# Shaping a minibinder for a bacterial major exported protein

The target, a major exported protein from Pseudomonadota: MAIYMNFNKLATKGNVTAQGYEDWIEVDSFNFGVGRGITMEAGATSNREASRPSLSEVTFTKRIDAASGGLFKASVTGDEGVPVEIHVVQTGANSVEKYAVYKLENVLISSYSIGASAGGAPQESISLSFAKIEADLNHADKSNKNPKNMRVGYDLTTATPL

The starting 67-residue binder: SDAEARRQRTLAQLRANIAHNQRIVAQFRREVRESRGDSKMRARAKVALALYQDVLRINQLQYRELS

Folding the sequences together gives this model.
Amino acid sequence: MAIYMNFNKLATKGNVTAQGYEDWIEVDSFNFGVGRGITMEAGATSNREASRPSLSEVTFTKRIDAASGGLFKASVTGDEGVPVEIHVVQTGANSVEKYAVYKLENVLISSYSIGASAGGAPQESISLSFAKIEADLNHADKSNKNPKNMRVGYDLTTATPL
Amino acid sequence: SDAEARRQRTLAQLRANIAHNQRIVAQFRREVRESRGDSKMRARAKVALALYQDVLRINQLQYRELS
């Protein structure tokens, strides 16, 4: 299994050489953050219930590669949202099978950090804010070699499904 | 080795992500149950649930392959 990222239509290039993913960024792990809001709709005690969880940012880790400089530059100079794709793939002898495709719209890099650790190469940890996410979720198991695609989408600006 | 250190750091991050996502999935499952009378809130919670369930599945697959 591998995780590849296309940042801004390959404007920022990484080191991936896999067929169909040339110059993509290799991602070691990623996760969605979760946020909570406390409503300040003001004075109404009925609205002081515990805040509901909401989808927040993507956080991912990567090793230093050709993309590091460009991603750092984007984190300090970028003020216009960009498209980002994250593909989760099974790399096999004869084919590349997609487990999932995540498409993020209007992405800004909200944090960029690099961690030095004893006994290892530095790891970068990067957070992405986004306005919309679409996901094409494929679930293969032993009995279903080509499962039906499941598409979901979410608009963070309106907190509604797409 | 550098490779082994990176592998161990990735496994630690995956364990943290799995634990985090298991809690979030439980929270969104509860929100789906509790929003039965609000179709908009229920639909929103179902999409979020699907996204976190899929990332949890991916984290678990990665963990098994690396461990």
């Amino acid at each position: 299994m591998a995780i590849y990222m296309n940042f801004n239509k390959l404007a920022t290039k990484g080191n991936v050489t896999a067929q169909g993913y040339e110059d993509w960024i290799e991602v070691d792990s990623f996760n969605f953050g979760v946020g909570r809001g406390i409503t300040m709709e003001a004075g109404a005690t009925s609205n002081r219930e515990a805040s509901r969880p909401s989808l927040s940012e993507v956080t991912f880790t990567k090793r230093i590669d050709a993309a590091s400089g460009g991603l750092f530059k984007a984190s300090v100079t970028g003020d216009e949202g960009v498209p980002v794709e994250i593909h989760v793939v099974q790399t096999g002898a004869n084919s590349v099978e997609k487990y999932a495709v995540y498409k993020l719209e209007n992405v800004l890099i909200s944090s960029y950090s690099i961690g030095a650790s004893a006994g290892g190469a530095p790891q970068e940890s990067i957070s992405l804010s986004f306005a919309k996410i679409e996901a094409d979720l494929n679930h293969a198991d032993k009995s279903n070699k080509n499962p039906k695609n499941m598409r979901v989408g979410y608009d963070l600006t309106t907190a509604t499904p797409l | 080795s550098d490779a082994e250190a990176r592998r161990q750091r990735t496994l630690a991050q995956l364990r943290a992500n799995i634990a985090h996502n298991q809690r979030i999935v439980a929270q969104f499952r509860r929100e789906v149950r509790e929003s039965r009378g609000d179709s908009k809130m229920r639909a929103r919670a179902k999409v979020a649930l699907a996204l976190y369930q899929d990332v949890l599945r991916i984290n678990q697959l990665q963990y098994r392959e690396l461990s």

The binder lays two helices across a site made mostly of strands. Helix 1 runs from the target's loops at Arg63 and Ala121 toward its Arg52. Helix 2 covers a hydrophobic patch around target Phe30 and Phe32 and ends beside target Met1. All structures and effects on binding here are computed, not measured.

Each candidate changes binder residues in the parent sequence, the best design so far, and is compared with it.

## The helix ends and the hydrophobic patch

Do Ile24 to Met and Glu65 to Ala do anything to binding?

Yes, they are predicted to weaken it. Met24 rests on target Val34 as isoleucine does, but Ala65 gives up glutamate's packing and backbone hydrogen bond with target Met1. That lost attachment is the likelier cause.

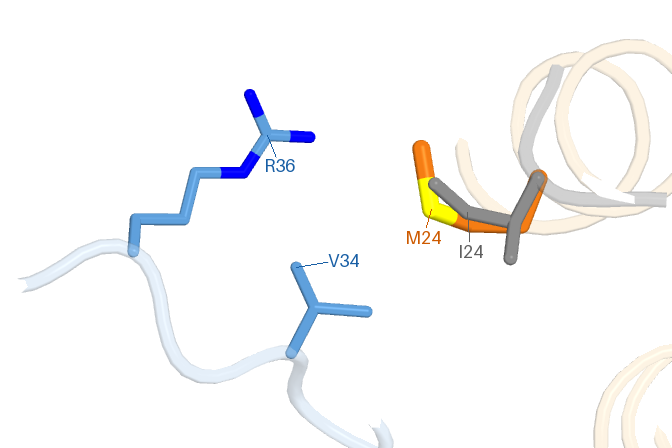
Ile24 to Met near target Val34 and Arg36, with the old side chain gray, the new one orange and target residues blue. The close-ups each come from a single predicted structure, whose polar contacts are dashed; a bond that most other predictions lack is treated as absent in the text.

Should I worry about Arg6 to Tyr, Arg44 to Leu and Asp54 to Ile?

Yes, binding is predicted to worsen. Tyr6 gains hydrogen bonds to target Asp28 and Arg63, but Leu44 loses target Ala159 and Pro161, and Ile54 cannot make aspartate's hydrogen bonds to target Tyr102 and His139. The helix 2 losses may outweigh the gains.

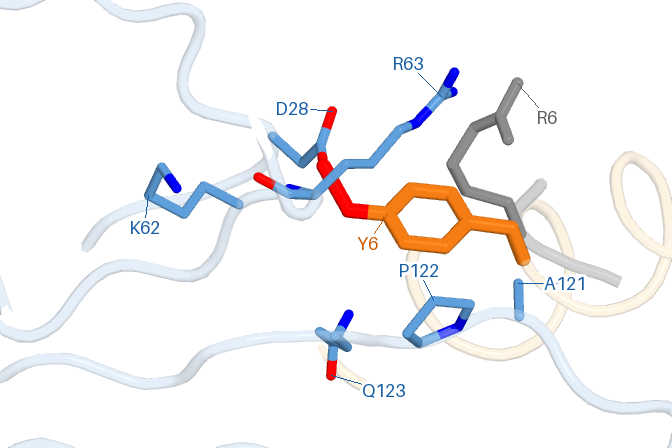
Arg6 to Tyr among target Asp28, Arg63, Ala121 and Gln123.

Do Arg44 to Lys and Leu51 to Gly reduce binding?

Yes, predicted binding falls sharply, and the binder cannot be placed reliably. In the parent, Leu51 nestles against target Phe32, Ile133 and Val152. Glycine removes that hydrophobic side chain and tends to loosen helices, which probably matters more than the conservative lysine change.

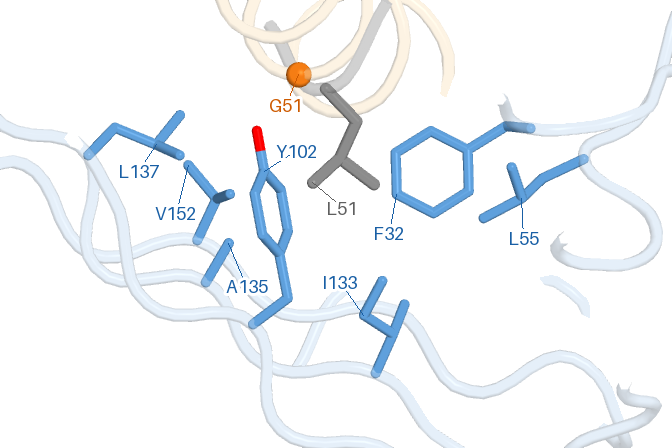
Leu51 to Gly, laid onto the parent's pose, near target Phe32, Ile133 and Val152.

Would Asp2 to Ser, Arg6 to Gln and Leu14 to Tyr improve, impair or maintain binding?

They are expected to impair it. Position 2 only grazes the target either way. Tyr14 adds a hydrogen bond to the backbone of target Asp28, but Gln6 loses the packing on target Arg63. Binder Asn17 and Ile58 also lose contacts, suggesting a shifted fit.

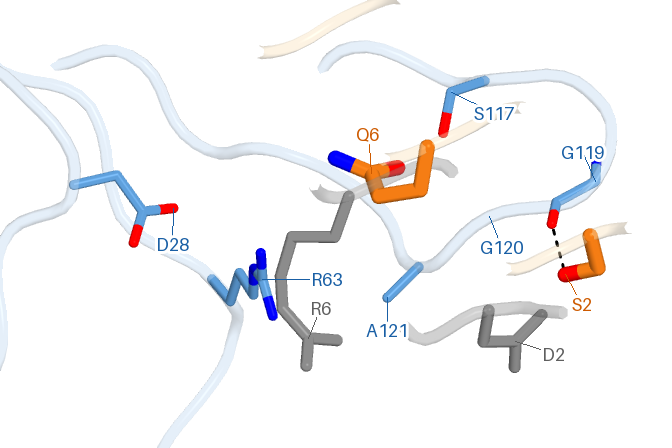
Arg6 to Gln and Asp2 to Ser near target Arg63, Gly119, Gly120 and Ala121.

## Along helix 2

Do Ser1 to Tyr and Ala50 to Tyr leave affinity intact?

Yes, modelled affinity is about the same. Position 1 still only brushes target Gly119, while Tyr50 reaches target Met150. There seems to be room for bulk at position 50, but the starting design remains the parent sequence.

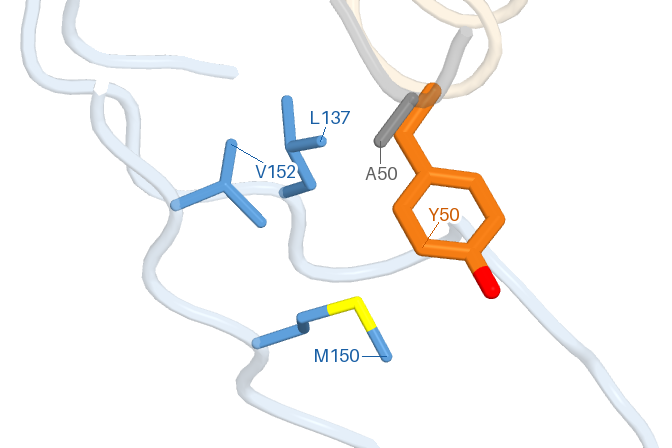
Ala50 to Tyr beside target Leu137, Met150 and Val152.

Does the candidate with Met41 to Arg and Arg57 to Phe gain or lose affinity?

It gains predicted affinity and becomes the parent sequence. Phe57 loses a hydrogen bond to the backbone of target Tyr99 but stays against target His139, whose ring may suit an aromatic partner. Arg41 keeps methionine's contact with target Arg52 while bringing like charges together. The contacts alone do not explain the gain.

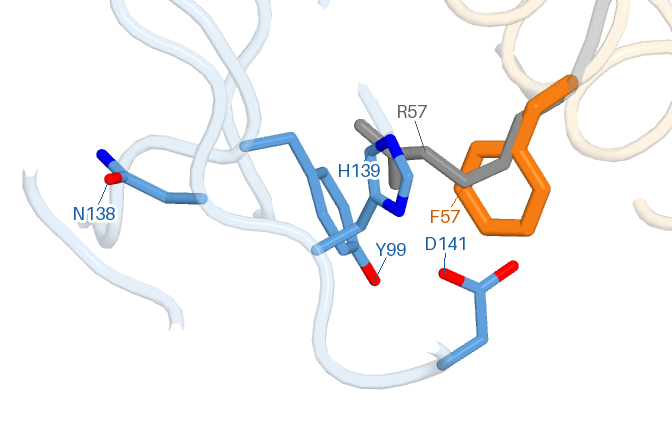
Arg57 to Phe beside target Tyr99 and His139.

## Around the target's N-terminus and central strands

Do Arg6 to Met, Leu61 to Phe and Gln62 to Tyr affect binding at all?

Yes, they greatly weaken predicted binding, leaving no dependable bound arrangement. The parent's Leu61 and Gln62 both lie against target Met1, and Gln62 hydrogen bonds to the backbone of target Asp28. Two aromatic rings may crowd this corner, though losing Arg6 could contribute.

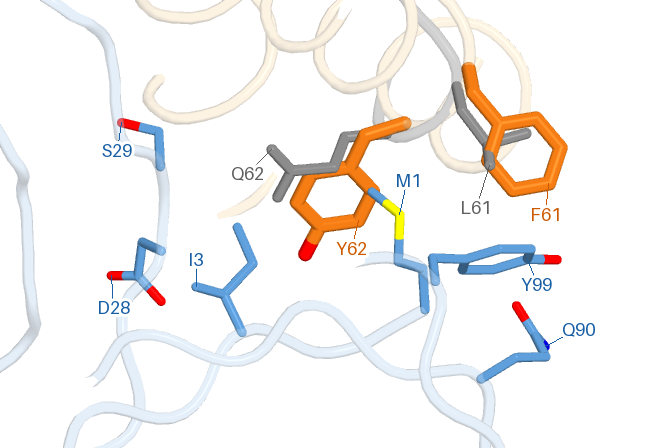
Gln62 to Tyr and Leu61 to Phe near target Met1, Asp28 and Tyr99.

Is there reason to worry about Arg6 to Glu, Asp54 to Leu and Glu65 to Ala?

Yes, binding is predicted to be far worse, and the new contacts are uncertain. Glu6 could in principle attract target Arg63. However, the nonpolar replacements cannot reproduce the hydrogen bonds from binder Asp54 to target Tyr102 and His139, or from binder Glu65 to target Met1.

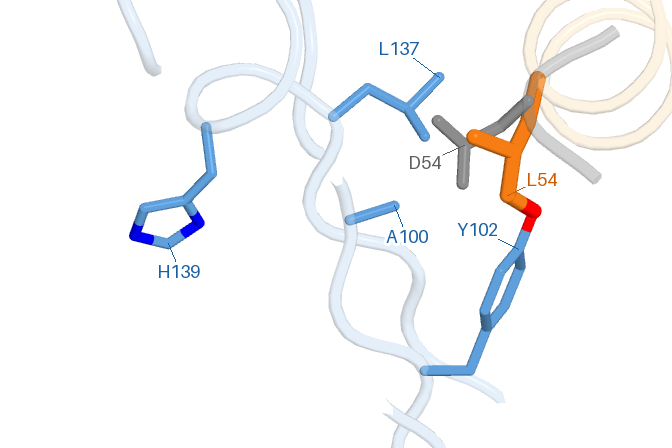
Asp54 to Leu among target Tyr102, Leu137 and His139.

Do Asn17 to Thr, Val47 to Ser and Glu65 to Met reduce binding?

Yes, computed binding drops steeply, and no convincing complex emerges. The original residues touch target Asn31, the target's Tyr154 and Pro161 pair, and target Met1, respectively. Polar serine may suit those rings poorly, and methionine cannot replace glutamate's hydrogen bond.

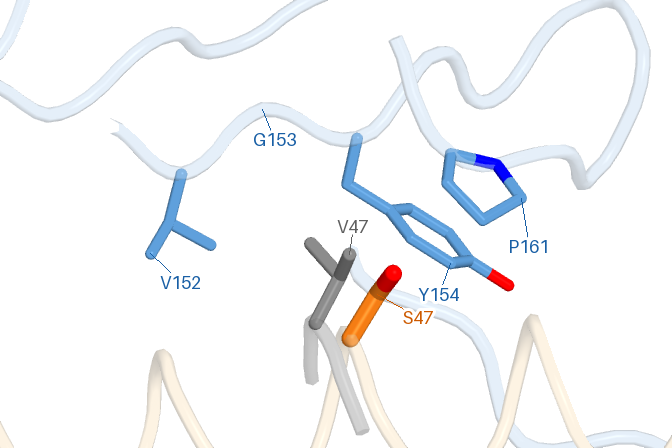
Val47 to Ser beside target Val152, Tyr154 and Pro161.

Are Ala50 to Arg and Gln62 to Asn likely to improve, impair or maintain binding?

They are predicted to impair it severely, with the binder's position unresolved. Ala50 makes little contact in the parent, whereas Gln62 engages target Met1 and Asp28. Asparagine keeps the amide but is one carbon shorter, so it may fall short of those partners.

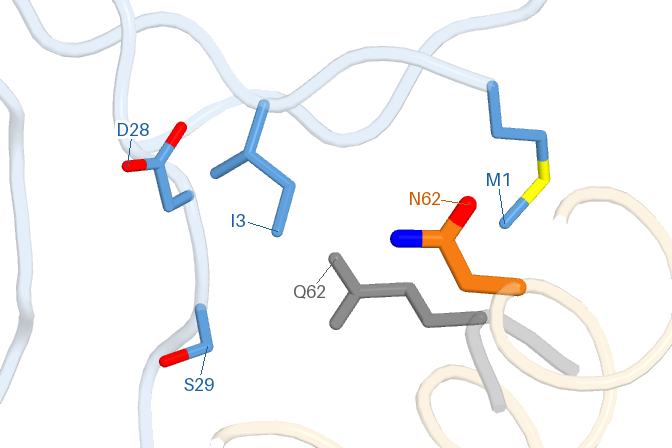
Gln62 to Asn near target Met1, Ile3 and Asp28.

Does affinity stay intact with Arg9 to Val and Val55 to Lys?

No, predicted affinity plunges, and the modelled placement is unreliable. Val55 sits among target Phe30, Asn31, Phe32 and Tyr102, where burying lysine's charge is probably costly. Val9 also lacks the group that hydrogen bonds to the backbone of target Ala121.

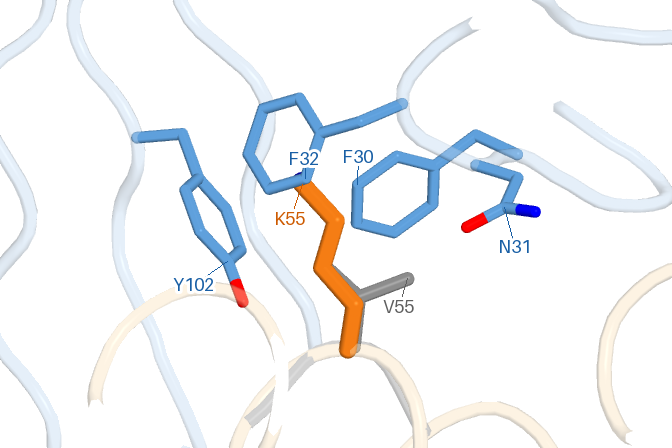
Val55 to Lys, laid onto the parent's pose, among target Phe30, Asn31, Phe32 and Tyr102.

## Along helix 1

Does the binder gain or lose affinity with Arg6 to Trp, Arg9 to His and Val47 to Ile?

It loses affinity in the prediction. Trp6 spreads over target Arg63, Ala121, Pro122 and Gln123, and position 9 switches its hydrogen bond from target Ala121 to Gln123. Ile47 trades target Pro161 for Val152. These contacts offer no clear explanation for the loss.

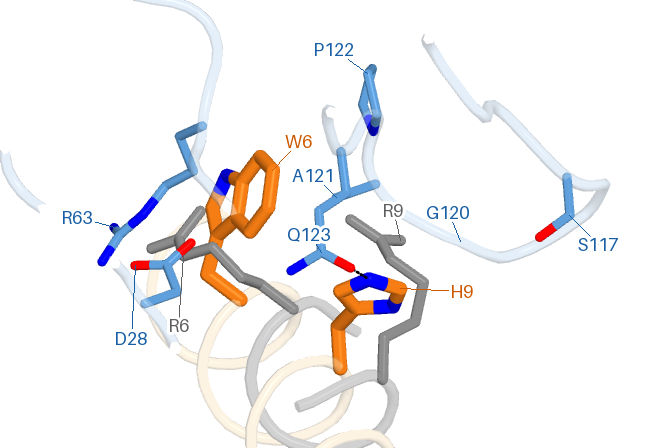
Arg6 to Trp and Arg9 to His near target Arg63, Ala121, Pro122 and Gln123.

Do Asn17 to Ser and Glu31 to Asp make any difference to binding?

Yes, they are expected to weaken it. Ser17 hardly reaches target Asn31, and binder Asp31 loses glutamate's salt bridge to target Arg52. Both changes shorten a side chain, suggesting that reach matters here as well as polarity.

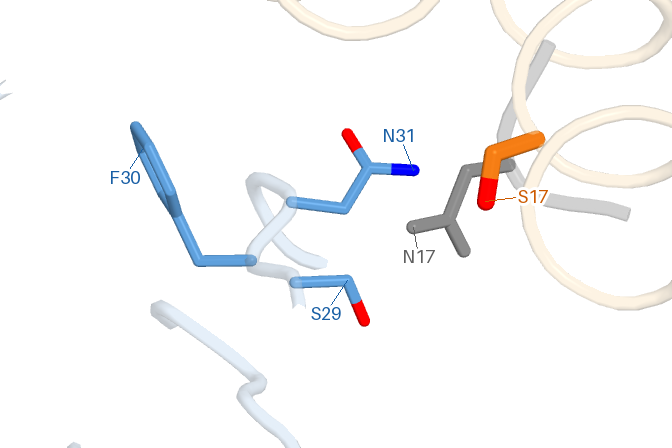
Asn17 to Ser beside target Ser29, Phe30 and Asn31.

## The middle of the interface and its flanks

Should I worry about Ile24 to Met and Asp54 to Gly?

No, they are predicted to enhance binding, and both enter the parent sequence. Met24 meets target Val34, while this parent's Ile24 has no steady contact. Gly54 gives up the hydrogen bonds to target Tyr102 and His139, and binder Ala50 now settles on target Val152. Removing bulk and charge at position 54 may ease the fit, consistent with the poorer candidates carrying isoleucine or leucine there. Met24 also appears in an earlier losing pair, and neither change is tested alone.

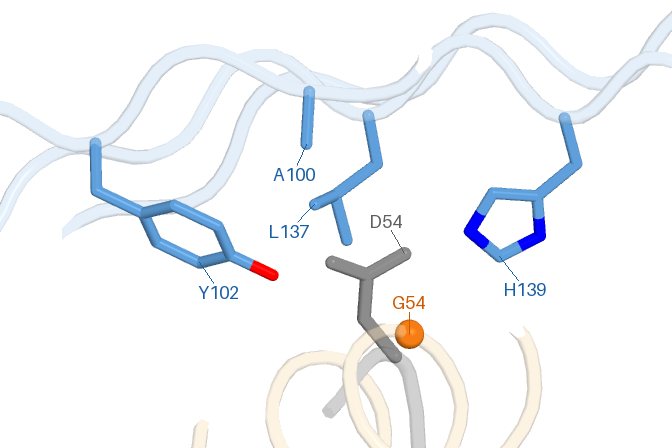
Asp54 to Gly near target Tyr102, Leu137 and His139.

Do Ala48 to Leu, Ala50 to Arg and Tyr52 to Met reduce binding?

No, they increase predicted binding, and all three join the parent sequence. Leu48 extends to target Leu55 and Tyr154, while Met52 keeps target Phe32 and releases Leu55. Arg50 adds target Met150 to its contact with Val152. Binder His20 and Arg44 also gain hydrogen bonds. Fuller hydrophobic packing may explain the improvement, and Arg50's presence here points to Asn62 as the likelier problem in their earlier pairing.

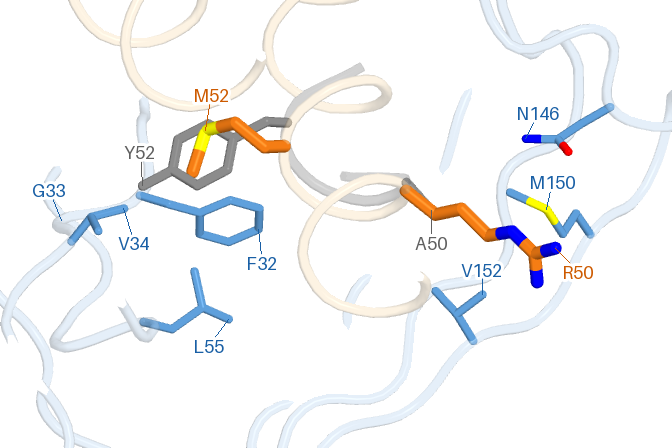
Tyr52 to Met and Ala50 to Arg near target Phe32, Leu55, Met150 and Val152.

Would Thr10 to Ile, Val47 to Ala and Val55 to Ile improve, impair or maintain binding?

They are expected to roughly maintain it, so the parent stays. Ile10 reaches target Asp28, and Ile55 adds target Asn31 while keeping both phenylalanines. Ala47 loses target Tyr154, which may offset those gains.

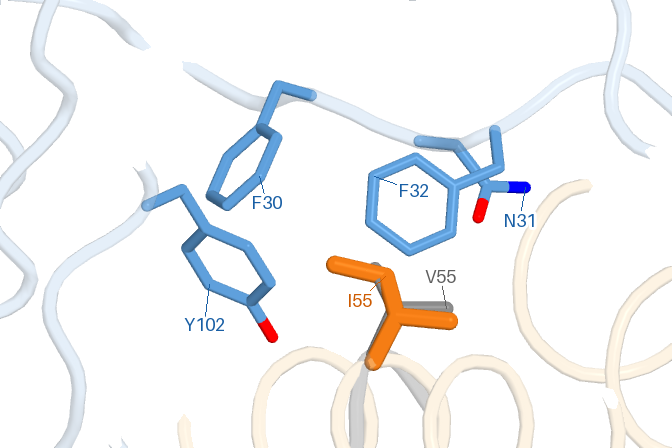
Val55 to Ile among target Phe30, Asn31, Phe32 and Tyr102.

Do Arg9 to Gly and Arg44 to Val leave affinity intact?

Yes, computed affinity is about the same, and neither change is kept. Gly9 loses the hydrogen bond to target Ala121. Val44 loses those to target Pro53 and Tyr154 but lies against the target's Tyr154 and Pro161 rings. These arginine hydrogen bonds seem dispensable in this parent.

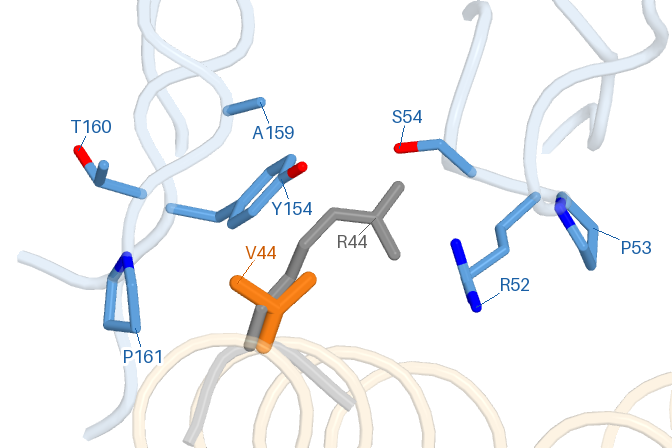
Arg44 to Val near target Pro53, Tyr154 and Pro161.

## The whole interface

The best design overall: SDAEARRQRTLAQLRANIAHNQRMVAQFRREVRESRGDSKRRARAKVLLRLMQGVLFINQLQYRELS

It carries Ile24 to Met, Met41 to Arg, Ala48 to Leu, Ala50 to Arg, Tyr52 to Met, Asp54 to Gly and Arg57 to Phe. Its predicted binding is far better than the starting design's, and its interface is modelled with confidence.

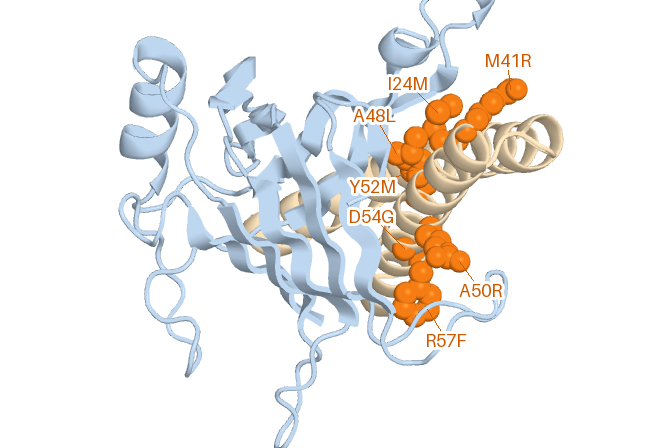
The final complex, with the target pale blue, the binder pale orange and side chains that differ from the start as orange spheres.

What does this target want from a binder?

Because the changes come in groups, preferences at single positions are inferences. The predictions favor a hydrophobic face on helix 2, with Val47, Leu48, Leu51, Met52, Val55 and Ile58 covering the target's Phe30, Phe32, Leu55, Val152 and Tyr154. Alongside it they favor a tiny residue at binder position 54, an aromatic ring at 57 and long side chains at 24, 41 and 50.

At the edges, they favor polar residues with enough reach: binder Asn17 for target Asn31, binder Glu31 for target Arg52, and binder Gln62 and Glu65 for the target backbone at Asp28 and Met1. Binder Arg9 and Arg44 look more replaceable, whereas every candidate replacing Arg6 fares worse, despite its closeness to a like charge. The predictions argue against glycine at 51, charge at 55, bulky hydrophobic residues at 54, and shortening or removing the polar side chains at the edges.